Q: The target is an antibiotic biosynthesis monooxygenase from Alphaproteobacteria.

Target sequence: MILERALITVKPGQAEAFKAAFALARPHIEGSKGCRKVEMRPGIENPEDFLLLVWWDMLEDHTVGFRQSDAFTQWRAILGPLFAAPPAVVHHEEPL

Starting antibody Fv, numbered sequentially along each chain: VH: QVQLVQSGAEVKKPGASVKVSCRASGYSVTKHFTSWVRQAPGQGLEWMGWIASRDGYSDYSQKLQGRVTMTTDTSTNTVYMELRTLQSDDTAVYYCARSTFRVVGGNIIIENDVWGQGTTVTVSS VL: DVVMTQSPLSLPVTLGQPASISCRSSQSVDPNDVLTDLNWFQQGPGQSPRRLIYKVSNRASGVPDRFSGSGSGTDFTLKISRVEAEDVGVYYCMQLRALRWTFGGGTKVEIK

Structure prediction before any mutation:
């Protein structure tokens, strides 16, 4: 199991819209093959920054499976207009 | 067939609580939002809030924040709206509605196409 | 806080004649913004509300083409080209913003 970590900055004044948009977008990623858990955390220091954490069975479930799916197309259509910049995405192995 | 069936009329005293049920058939409540709207006698429509039944996330109108709670029973495919500390001006017909969305050509369309029949709640001393 | 103001409050109309209902928002509404919309609803006597118009000007499924919506910015209009007996009821504009709803006060359409 691996962890996707995405740092998301939304457009100025759009934090509440982003929270609502995530409620709409969430089923698309949660329904994807290999997706175990999804968390979206608003930033404390900068409320327009968000931390997305996604637990995947395998790296390719995210980077190939989800990213090439109709579900990703829907996810991007809902959330993408609210991004100030492309999300910064990295992956992590199991905890020590 | 897609439909929403609400619980029957209720008569309450000021200070009591009411819990209205909204049972869905023909679809799973966990795949959509359920929105609640009320209408006092002779008055317009007032939005109360919605619940995303998959994760229990909800948003309420500022006026009702702190007095309203929306919940889901997935085993019965039913959404509940509870309004506490009832006052006489809470007398209304209470509606639930399914809220869905779809993406068409890069646009997001939010549909409120299925409504319950309404539940009359009367608050009298 | 968004306020939606409808006019007129009451609209008596002769069968077959046009009707026009105005809705003004205290804040600009751009239906191209994410999770932002301007809807019109119809509510017949003793009935649940029914959606007529979404995204300012699009008719919902099953809505007759005598209904049309228009407007931009803060000013929006619902028109009925020829009022029929079944059109009696109360009409509401509704602004959706970040999934929060704000209704106008309603316009009662009656046959005179």
């Amino acid at each position: 199991m691996i962890l996707e970590r995405a740092l998301i900055t939304v457009k100025p004044g759009q934090a509440e819209a982003f929270k609502a948009a995530f409620a709409l977008a969430r089923p698309h990623i949660e329904g994807s093959k290999g997706c175990r858990k999804v968390e979206m955390r608003p930033g404390i220091e900068n409320p327009e920054d968000f931390l997305l954490l996604v637990w995947w069975d395998m790296l390719e479930d995210h980077t190939v499976g989800f990213r090439q799916s109709d579900a990703f197309t829907q996810w991007r259509a809902i959330l993408g207009p609210l991004f100030a910049a492309p999300p910064a995405v990295v992956h992590h192995e199991e905890p020590l | 067939q897609v439909q929403l069936v609400q619980s029957g009329a209720e008569v309450k005293k000021p200070g009591a609580s009411v819990k209205v049920s909204c049972r869905a058939s023909g679809y799973s409540v966990t795949k959509h939002f359920t929105s609640w709207v009320r209408q006092a006698p002779g008055q317009g429509l007032e939005w109360m809030g919605w619940i995303a039944s998959r994760d229990g996330y909800s948003d309420y109108s500022q006026k009702l924040q702190g007095r309203v709670t929306m919940t889901t029973d997935t085993s019965t495919n039913t959404v509940y709206m509870e309004l506490r500390t009832l006052q006489s001006d809470d007398t209304a017909v209470y509606y639930c509605a399914r809220s869905t969305f779809r993406v068409v050509g890069g646009n997001i369309i939010i549909e409120n196409d299925v409504w319950g029949q309404g539940t009359t709640v009367t608050v009298s001393s | 806080d968004v306020v939606m103001t409808q006019s007129p409050l009451s609209l008596p109309v002769t069968l077959g004649q046009p009707a026009s209902i105005s809705c003004r928002s205290s804040q600009s509404v751009d239906p191209n913004d994410v999770l932002t919309d301007l809807n019109w609803f119809q509510q017949g006597p003793g009935q649940s509300p029914r959606r007529l118009i979404y995204k300012v000007s699009n008719r919902a499924s099953g809505v007759p083409d005598r209904f049309s919506g228009s407007g931009s910015g803060t000013d929006f209009t619902l028109k009925i080209s020829r009022v029929e007996a079944e059109d009696v009821g109360v009409y509401y504009c509704m602004q959706l913003r970040a999934l929060r709803w704000t209704f106008g006060g309603g316009t009662k359409v009656e046959i005179k």

A: The structures here are all predictions, and each verdict on whether binding rises, falls or holds comes from computation rather than measurement.

Q: What does VL valine 34 to proline do?

A: It is predicted to impair binding. Val34, in CDR-L1, rests against the target's Pro81 and Leu82, whereas the variant cannot be placed reliably on the target. Proline restricts the backbone and may distort the loop. The starting design remains the parent, the design on which the next variant is built.

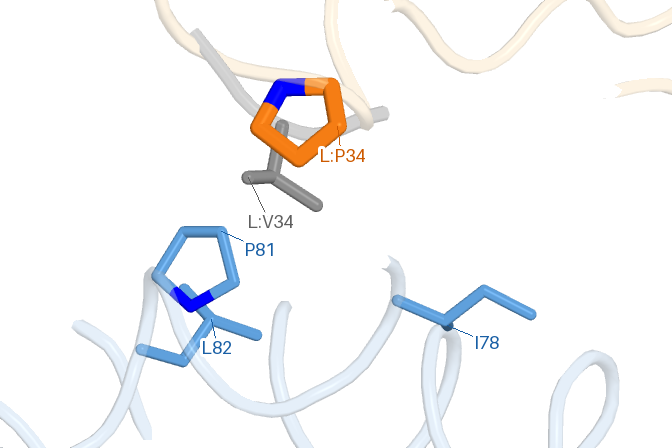
VL valine 34 to proline is overlaid on the parent's pose near Ile78, Pro81 and Leu82, with the old side chain gray, the new one orange and target residues blue. Throughout, dashed lines are the polar contacts of just the one model drawn; the text follows the consensus of the predictions, so the two can differ.

Q: And VH phenylalanine 101 to tyrosine?

A: This variant ranks far better and becomes the parent. In CDR-H3, Tyr101 keeps phenylalanine's packing against the target's Leu24 and Ile78 and adds a hydrogen bond to His28. The hydroxyl probably supplies a polar anchor at no cost to the hydrophobic fit. Elsewhere, VH Ile108 gains contact with target Leu24 and VL Ala98 with target Glu16, although VH Asp55 now lies near the similarly charged target Glu30.

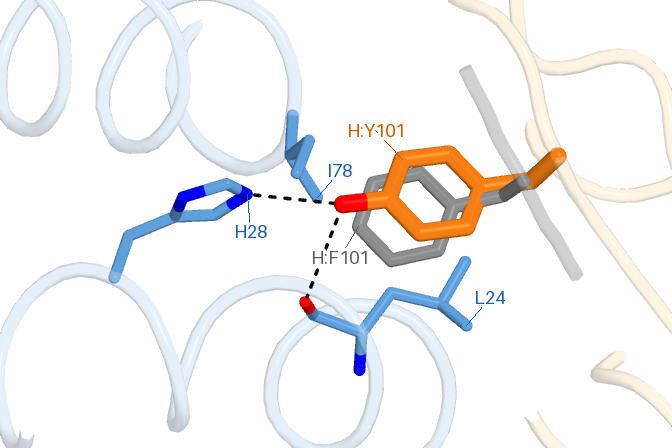
VH phenylalanine 101 to tyrosine is shown with target Leu24, His28 and Ile78.

Q: How does VL asparagine 32 to serine fare?

A: It is predicted to be harmless, and the parent stays. Neither side chain at this CDR-L1 position makes lasting contact with the target, so exchanging one small polar group for another probably matters little.

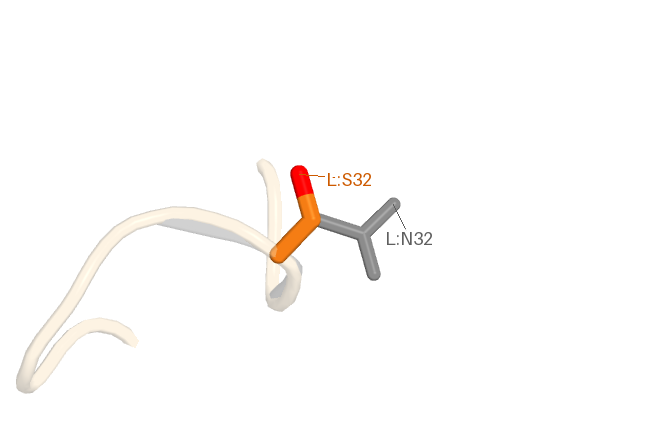
VL asparagine 32 to serine is shown, with no target residue close enough to draw.

Q: What about VH tyrosine 101 to arginine?

A: The calculation strongly disfavors it. Tyr101 joins the target's Leu24, Ile78 and His28, but with arginine no dependable complex emerges. Arginine can donate hydrogen bonds too, yet its flexible, charged side chain is probably a poor substitute for a ring on this hydrophobic patch.

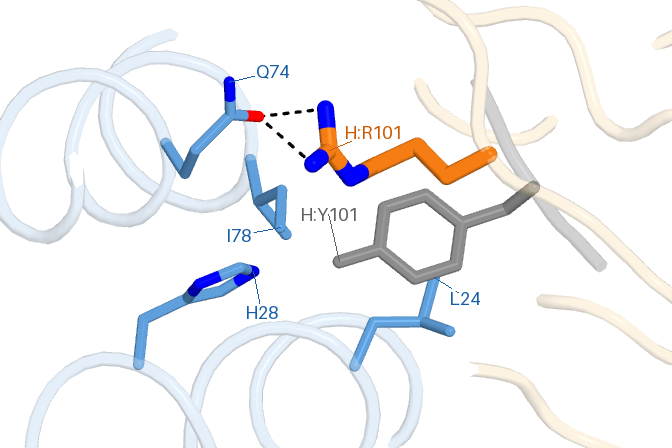
VH tyrosine 101 to arginine is shown with target Leu24, His28, Gln74 and Ile78.

Q: What happens with VL leucine 99 to tyrosine?

A: It underperforms badly in silico. Leu99, in CDR-L3, sits against Ala20 and Leu24 on a target helix, and the tyrosine variant's position is uncertain. A long, rigid aromatic side chain may not fit where leucine does.

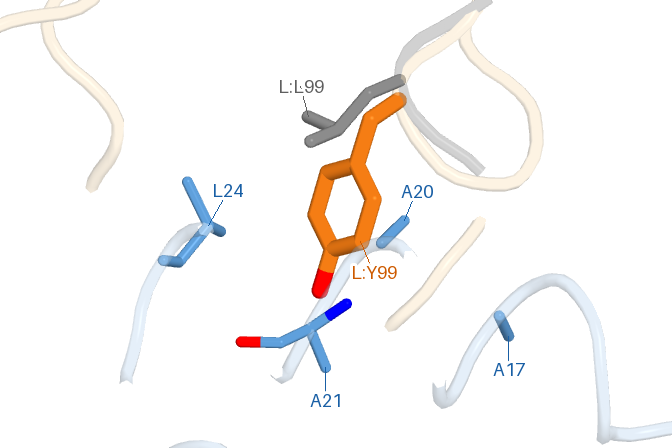
VL leucine 99 to tyrosine is overlaid on the parent's pose beside target Ala17, Ala20, Ala21 and Leu24.

Q: And VH phenylalanine 33 to tryptophan?

A: This ranks far worse. Phe33, in CDR-H1, touches the target's Ala23 and Leu24, while tryptophan keeps only Leu24. VL Ala98 also loses target Glu16. The larger ring may crowd the helix and shift how the antibody sits.

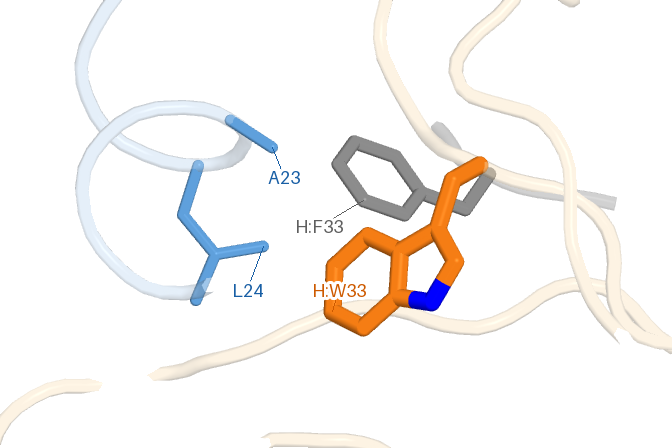
VH phenylalanine 33 to tryptophan is shown with target Ala23 and Leu24.

Q: What comes of VH aspartate 55 to isoleucine?

A: The replacement is predicted to be harmful. Asp55, in CDR-H2, forms a salt bridge with the target's Arg26 while lying near Glu30. Isoleucine removes the like-charge pairing and packs against target Ala23 and Arg26, but cannot form the bridge. That attraction seems to be worth more than the packing and the relief from repulsion.

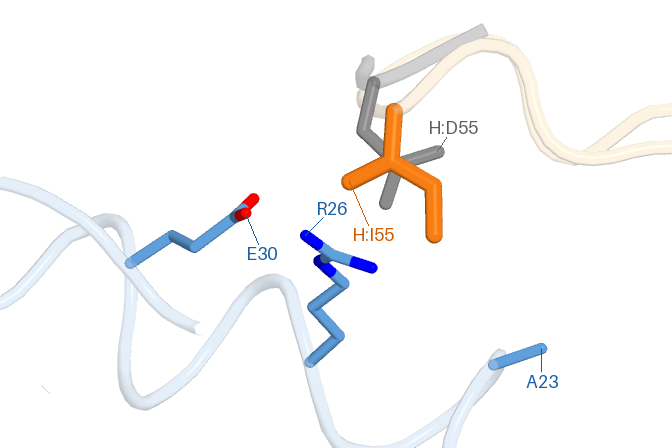
VH aspartate 55 to isoleucine is shown with target Ala23, Arg26 and Glu30.

Q: Does VH tyrosine 57 to asparagine change anything?

A: The ranking is essentially unchanged, so the parent is kept. Both residues at this CDR-H2 position only graze the target's Ala23, which suggests that the ring contributes little.

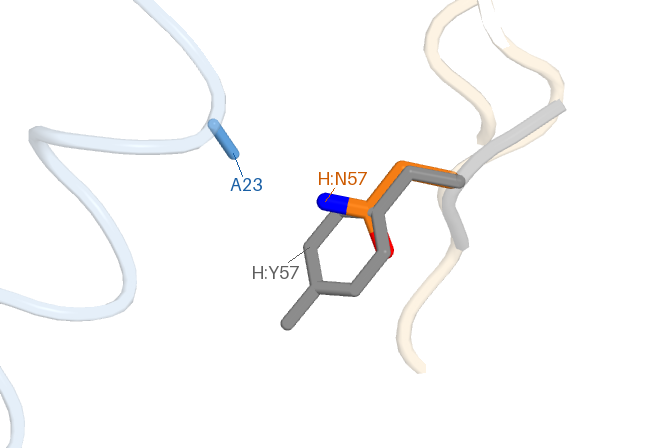
VH tyrosine 57 to asparagine is shown with target Ala23.

Q: How about VH valine 103 to tyrosine?

A: It is predicted to impair binding severely. Val103, in CDR-H3, lies against the target's Ala77, and the variant yields no trustworthy arrangement. Packing against an alanine brings the loop close to the helix, perhaps leaving no room for a ring.

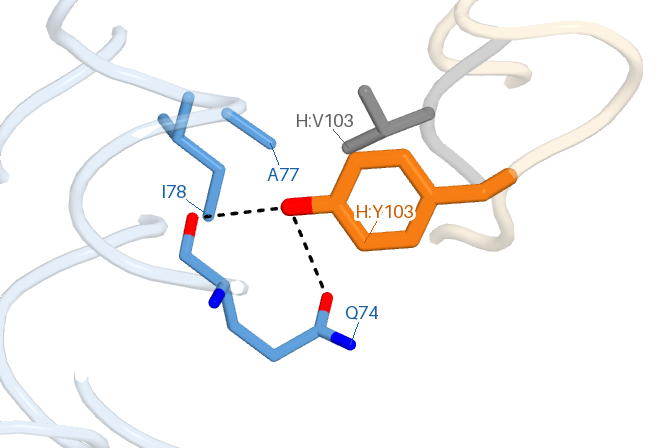
VH valine 103 to tyrosine is shown with target Gln74, Ala77 and Ile78.

Q: And VH isoleucine 108 to tyrosine?

A: The calculation disfavors this by a wide margin. Ile108, also in CDR-H3, spans the target's Leu24 and Ile78; with tyrosine, the model cannot settle on a binding mode. VH Tyr101 already covers those two residues, so a second ring may compete for space.

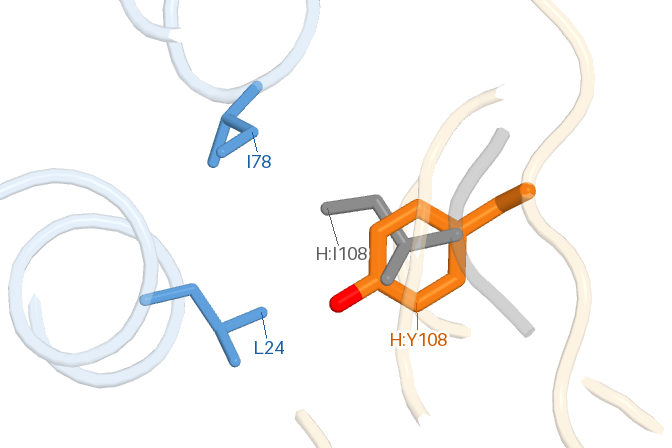
VH isoleucine 108 to tyrosine is shown with target Leu24 and Ile78.

Q: What does VH tyrosine 57 to valine do?

A: It is predicted to be neutral and is not carried forward. A faint touch on the target's Ala23 gives way to an equally faint one on Arg26. With aromatic, polar and branched side chains ranking alike, the position looks peripheral.

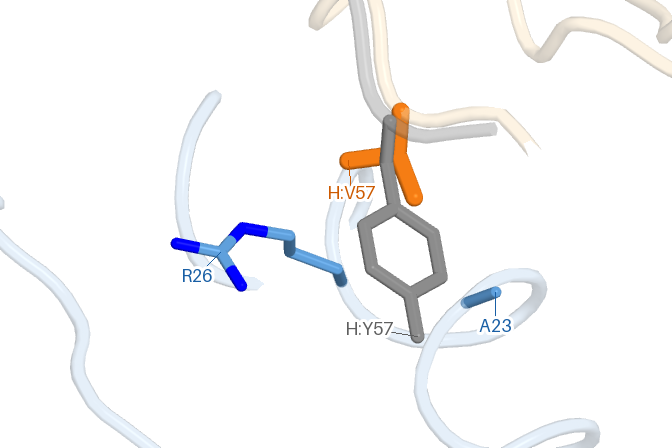
VH tyrosine 57 to valine is shown with target Ala23 and Arg26.

Q: What about VH isoleucine 110 to phenylalanine?

A: The variant underperforms in silico. Ile110, in CDR-H3, only brushes the target's Leu24, and phenylalanine packs properly against it. However, VH Val103 loses target Ala77 and VL Ala98 loses target Glu16. The added bulk seems to gain local contact by unseating other parts of the interface.

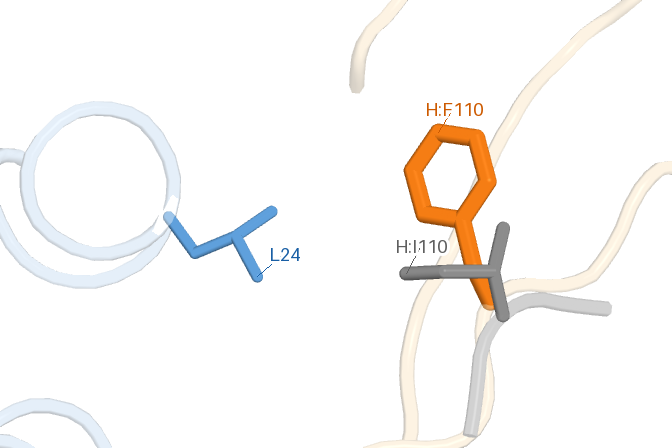
VH isoleucine 110 to phenylalanine is shown with target Leu24.

Q: How does VH phenylalanine 33 to leucine fare?

A: It is predicted to improve binding, and it joins VH Tyr101 in the new parent. Leu33 retains the target's Leu24 but gives up Ala23, and VL Leu35 loses its contact with target Leu24, so the contacts do not explain the gain. Since leucine ranks above phenylalanine and tryptophan far below, a smaller hydrophobic side chain may simply fit more easily.

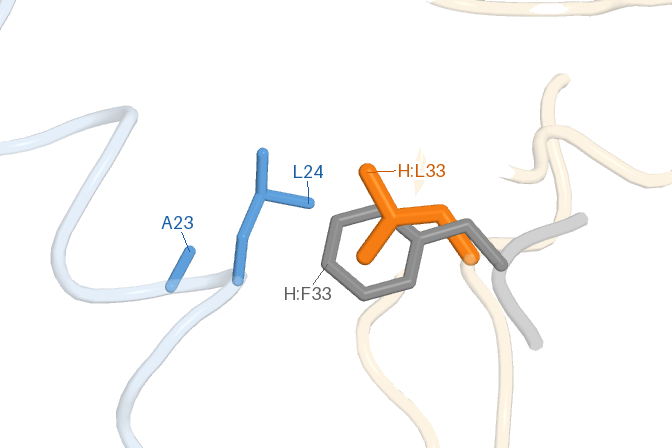
VH phenylalanine 33 to leucine is shown with target Ala23 and Leu24.

Q: And VH tryptophan 50 to valine?

A: This ranks worse. Trp50, in CDR-H2, packs against the target's Ala23, which valine no longer reliably reaches. VL Ala98 loses target Glu16 and VL Leu99 loses target Leu24, while VH Asp55 moves clear of target Glu30. The large ring probably supports the neighboring loops as well as making its own contact.

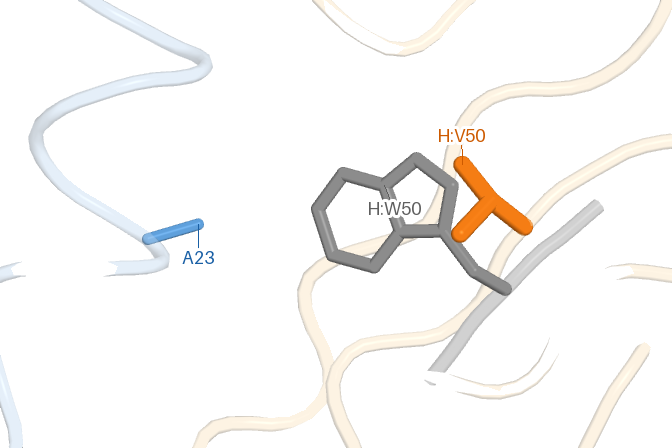
VH tryptophan 50 to valine is shown with target Ala23.

Q: What happens with VH threonine 34 to isoleucine?

A: It performs about as well as the parent in silico and is not adopted. Neither residue at this CDR-H1 position holds a contact with the target, yet the surroundings shift. VH Tyr57 gains a hydrogen bond to the backbone of target Lys19 and packs against Phe22, and VH Ile110 meets target Leu24. Meanwhile VH Arg54 leaves target Pro27, and VH Asp55 loses its packing and salt bridge with target Arg26. The gains and losses appear to cancel.

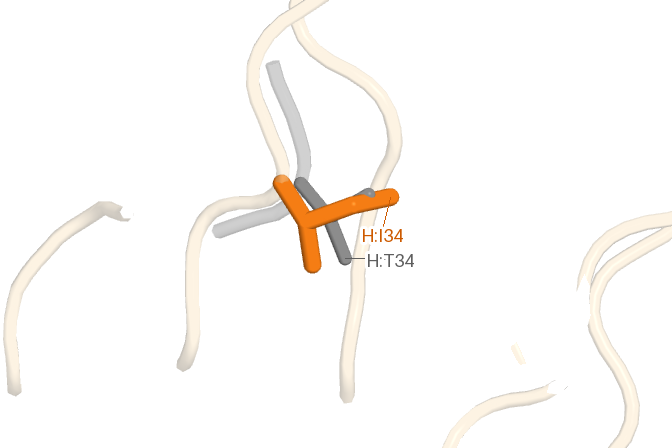
VH threonine 34 to isoleucine is shown, with no target residue near enough to include.

Q: What comes of VH glycine 106 to methionine?

A: The calculation has no real preference, so the parent stands. Gly106, in CDR-H3, just skims the target's Pro81, and methionine packs against it. The extra contact may be offset by the cost of ordering a flexible side chain.

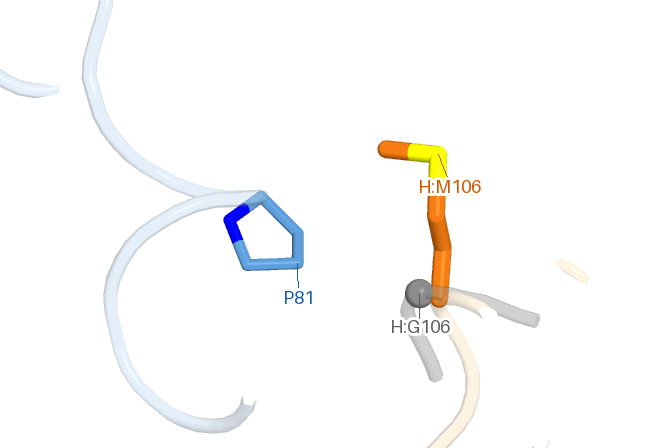
VH glycine 106 to methionine is shown with target Pro81.

Q: What does VL valine 34 to proline do in the current parent?

A: Here it is predicted to be very harmful. Proline keeps valine's contact with the target's Leu82, while VL Leu35 gains target Ala17 and VL Ala98 loses target Glu16. These modest shifts hardly explain so large a drop, but proline's poor showing in both backgrounds is consistent with a strained CDR-L1 backbone.

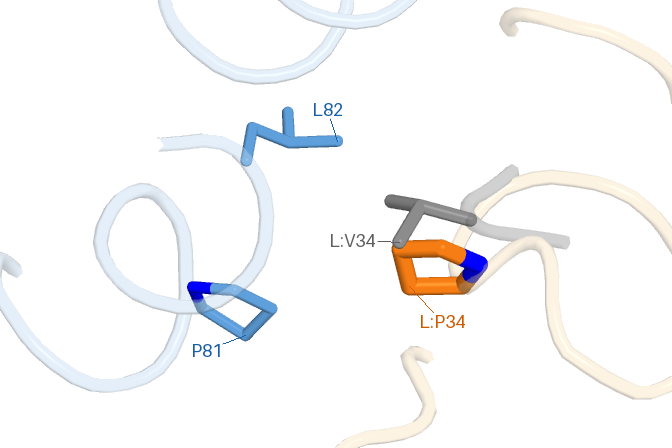
VL valine 34 to proline is shown with target Pro81 and Leu82.

Q: And VL leucine 99 to arginine?

A: It ranks far worse. Leucine packs against the target's Ala20 and Leu24, and the arginine variant has no convincing placement. As with tyrosine, a longer side chain with a polar end seems ill suited to this nonpolar spot.

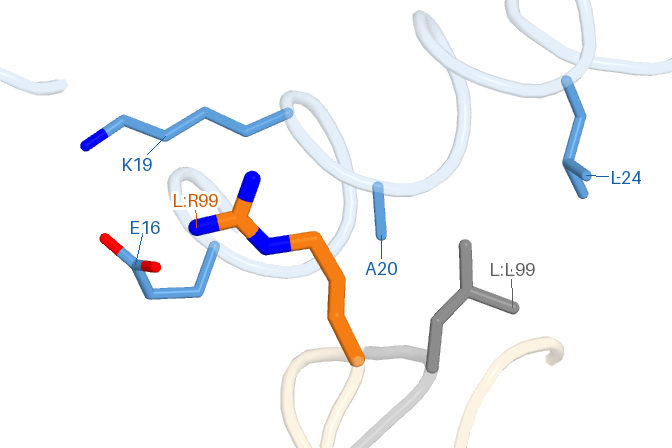
VL leucine 99 to arginine is overlaid on the parent's pose near target Glu16, Lys19, Ala20 and Leu24.

Q: Which design is best overall?

A: The one carrying VH phenylalanine 101 to tyrosine and VH phenylalanine 33 to leucine. It ranks far better than the start, and its interface is predicted with confidence.

Its sequence: VH: QVQLVQSGAEVKKPGASVKVSCRASGYSVTKHLTSWVRQAPGQGLEWMGWIASRDGYSDYSQKLQGRVTMTTDTSTNTVYMELRTLQSDDTAVYYCARSTYRVVGGNIIIENDVWGQGTTVTVSS VL: DVVMTQSPLSLPVTLGQPASISCRSSQSVDPNDVLTDLNWFQQGPGQSPRRLIYKVSNRASGVPDRFSGSGSGTDFTLKISRVEAEDVGVYYCMQLRALRWTFGGGTKVEIK

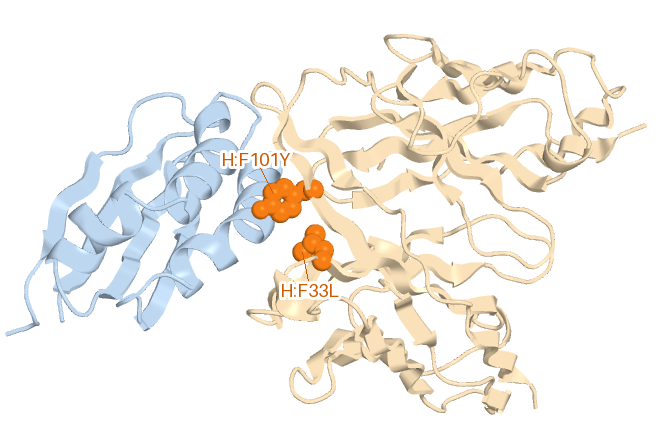
The whole final complex is shown with the target pale blue, the binder pale orange and the side chains that differ from the start as orange spheres.

Q: What does this target want from a binder?

A: The predictions favor closely fitted hydrophobic side chains on the target's helical patch around Leu24 and Ile78. VH Tyr101 gives the largest gain, with a ring for both residues and a hydroxyl for His28. Around it, the calculation prefers aliphatic residues: VH Leu33 on target Leu24, VH Ile108 on Leu24 and Ile78, VH Val103 on Ala77, VL Leu99 on Ala20 and Leu24, and VL Val34 on Leu82. VH 50 does better with its large tryptophan against target Ala23.

Charge is favored at the edge, where VH Asp55 pairs with target Arg26. VH Arg54 also pairs with target Glu30, though no variant tests it. VL 32 and VH 34, 57 and 106 tolerate the replacements tried without predicted benefit.

The predictions argue against bulkier rings at VH 33, 103, 108 and 110 or VL 99, arginine at VH 101 or VL 99, proline at VL 34, shrinking VH Trp50, and trading VH Asp55 for a hydrophobic residue.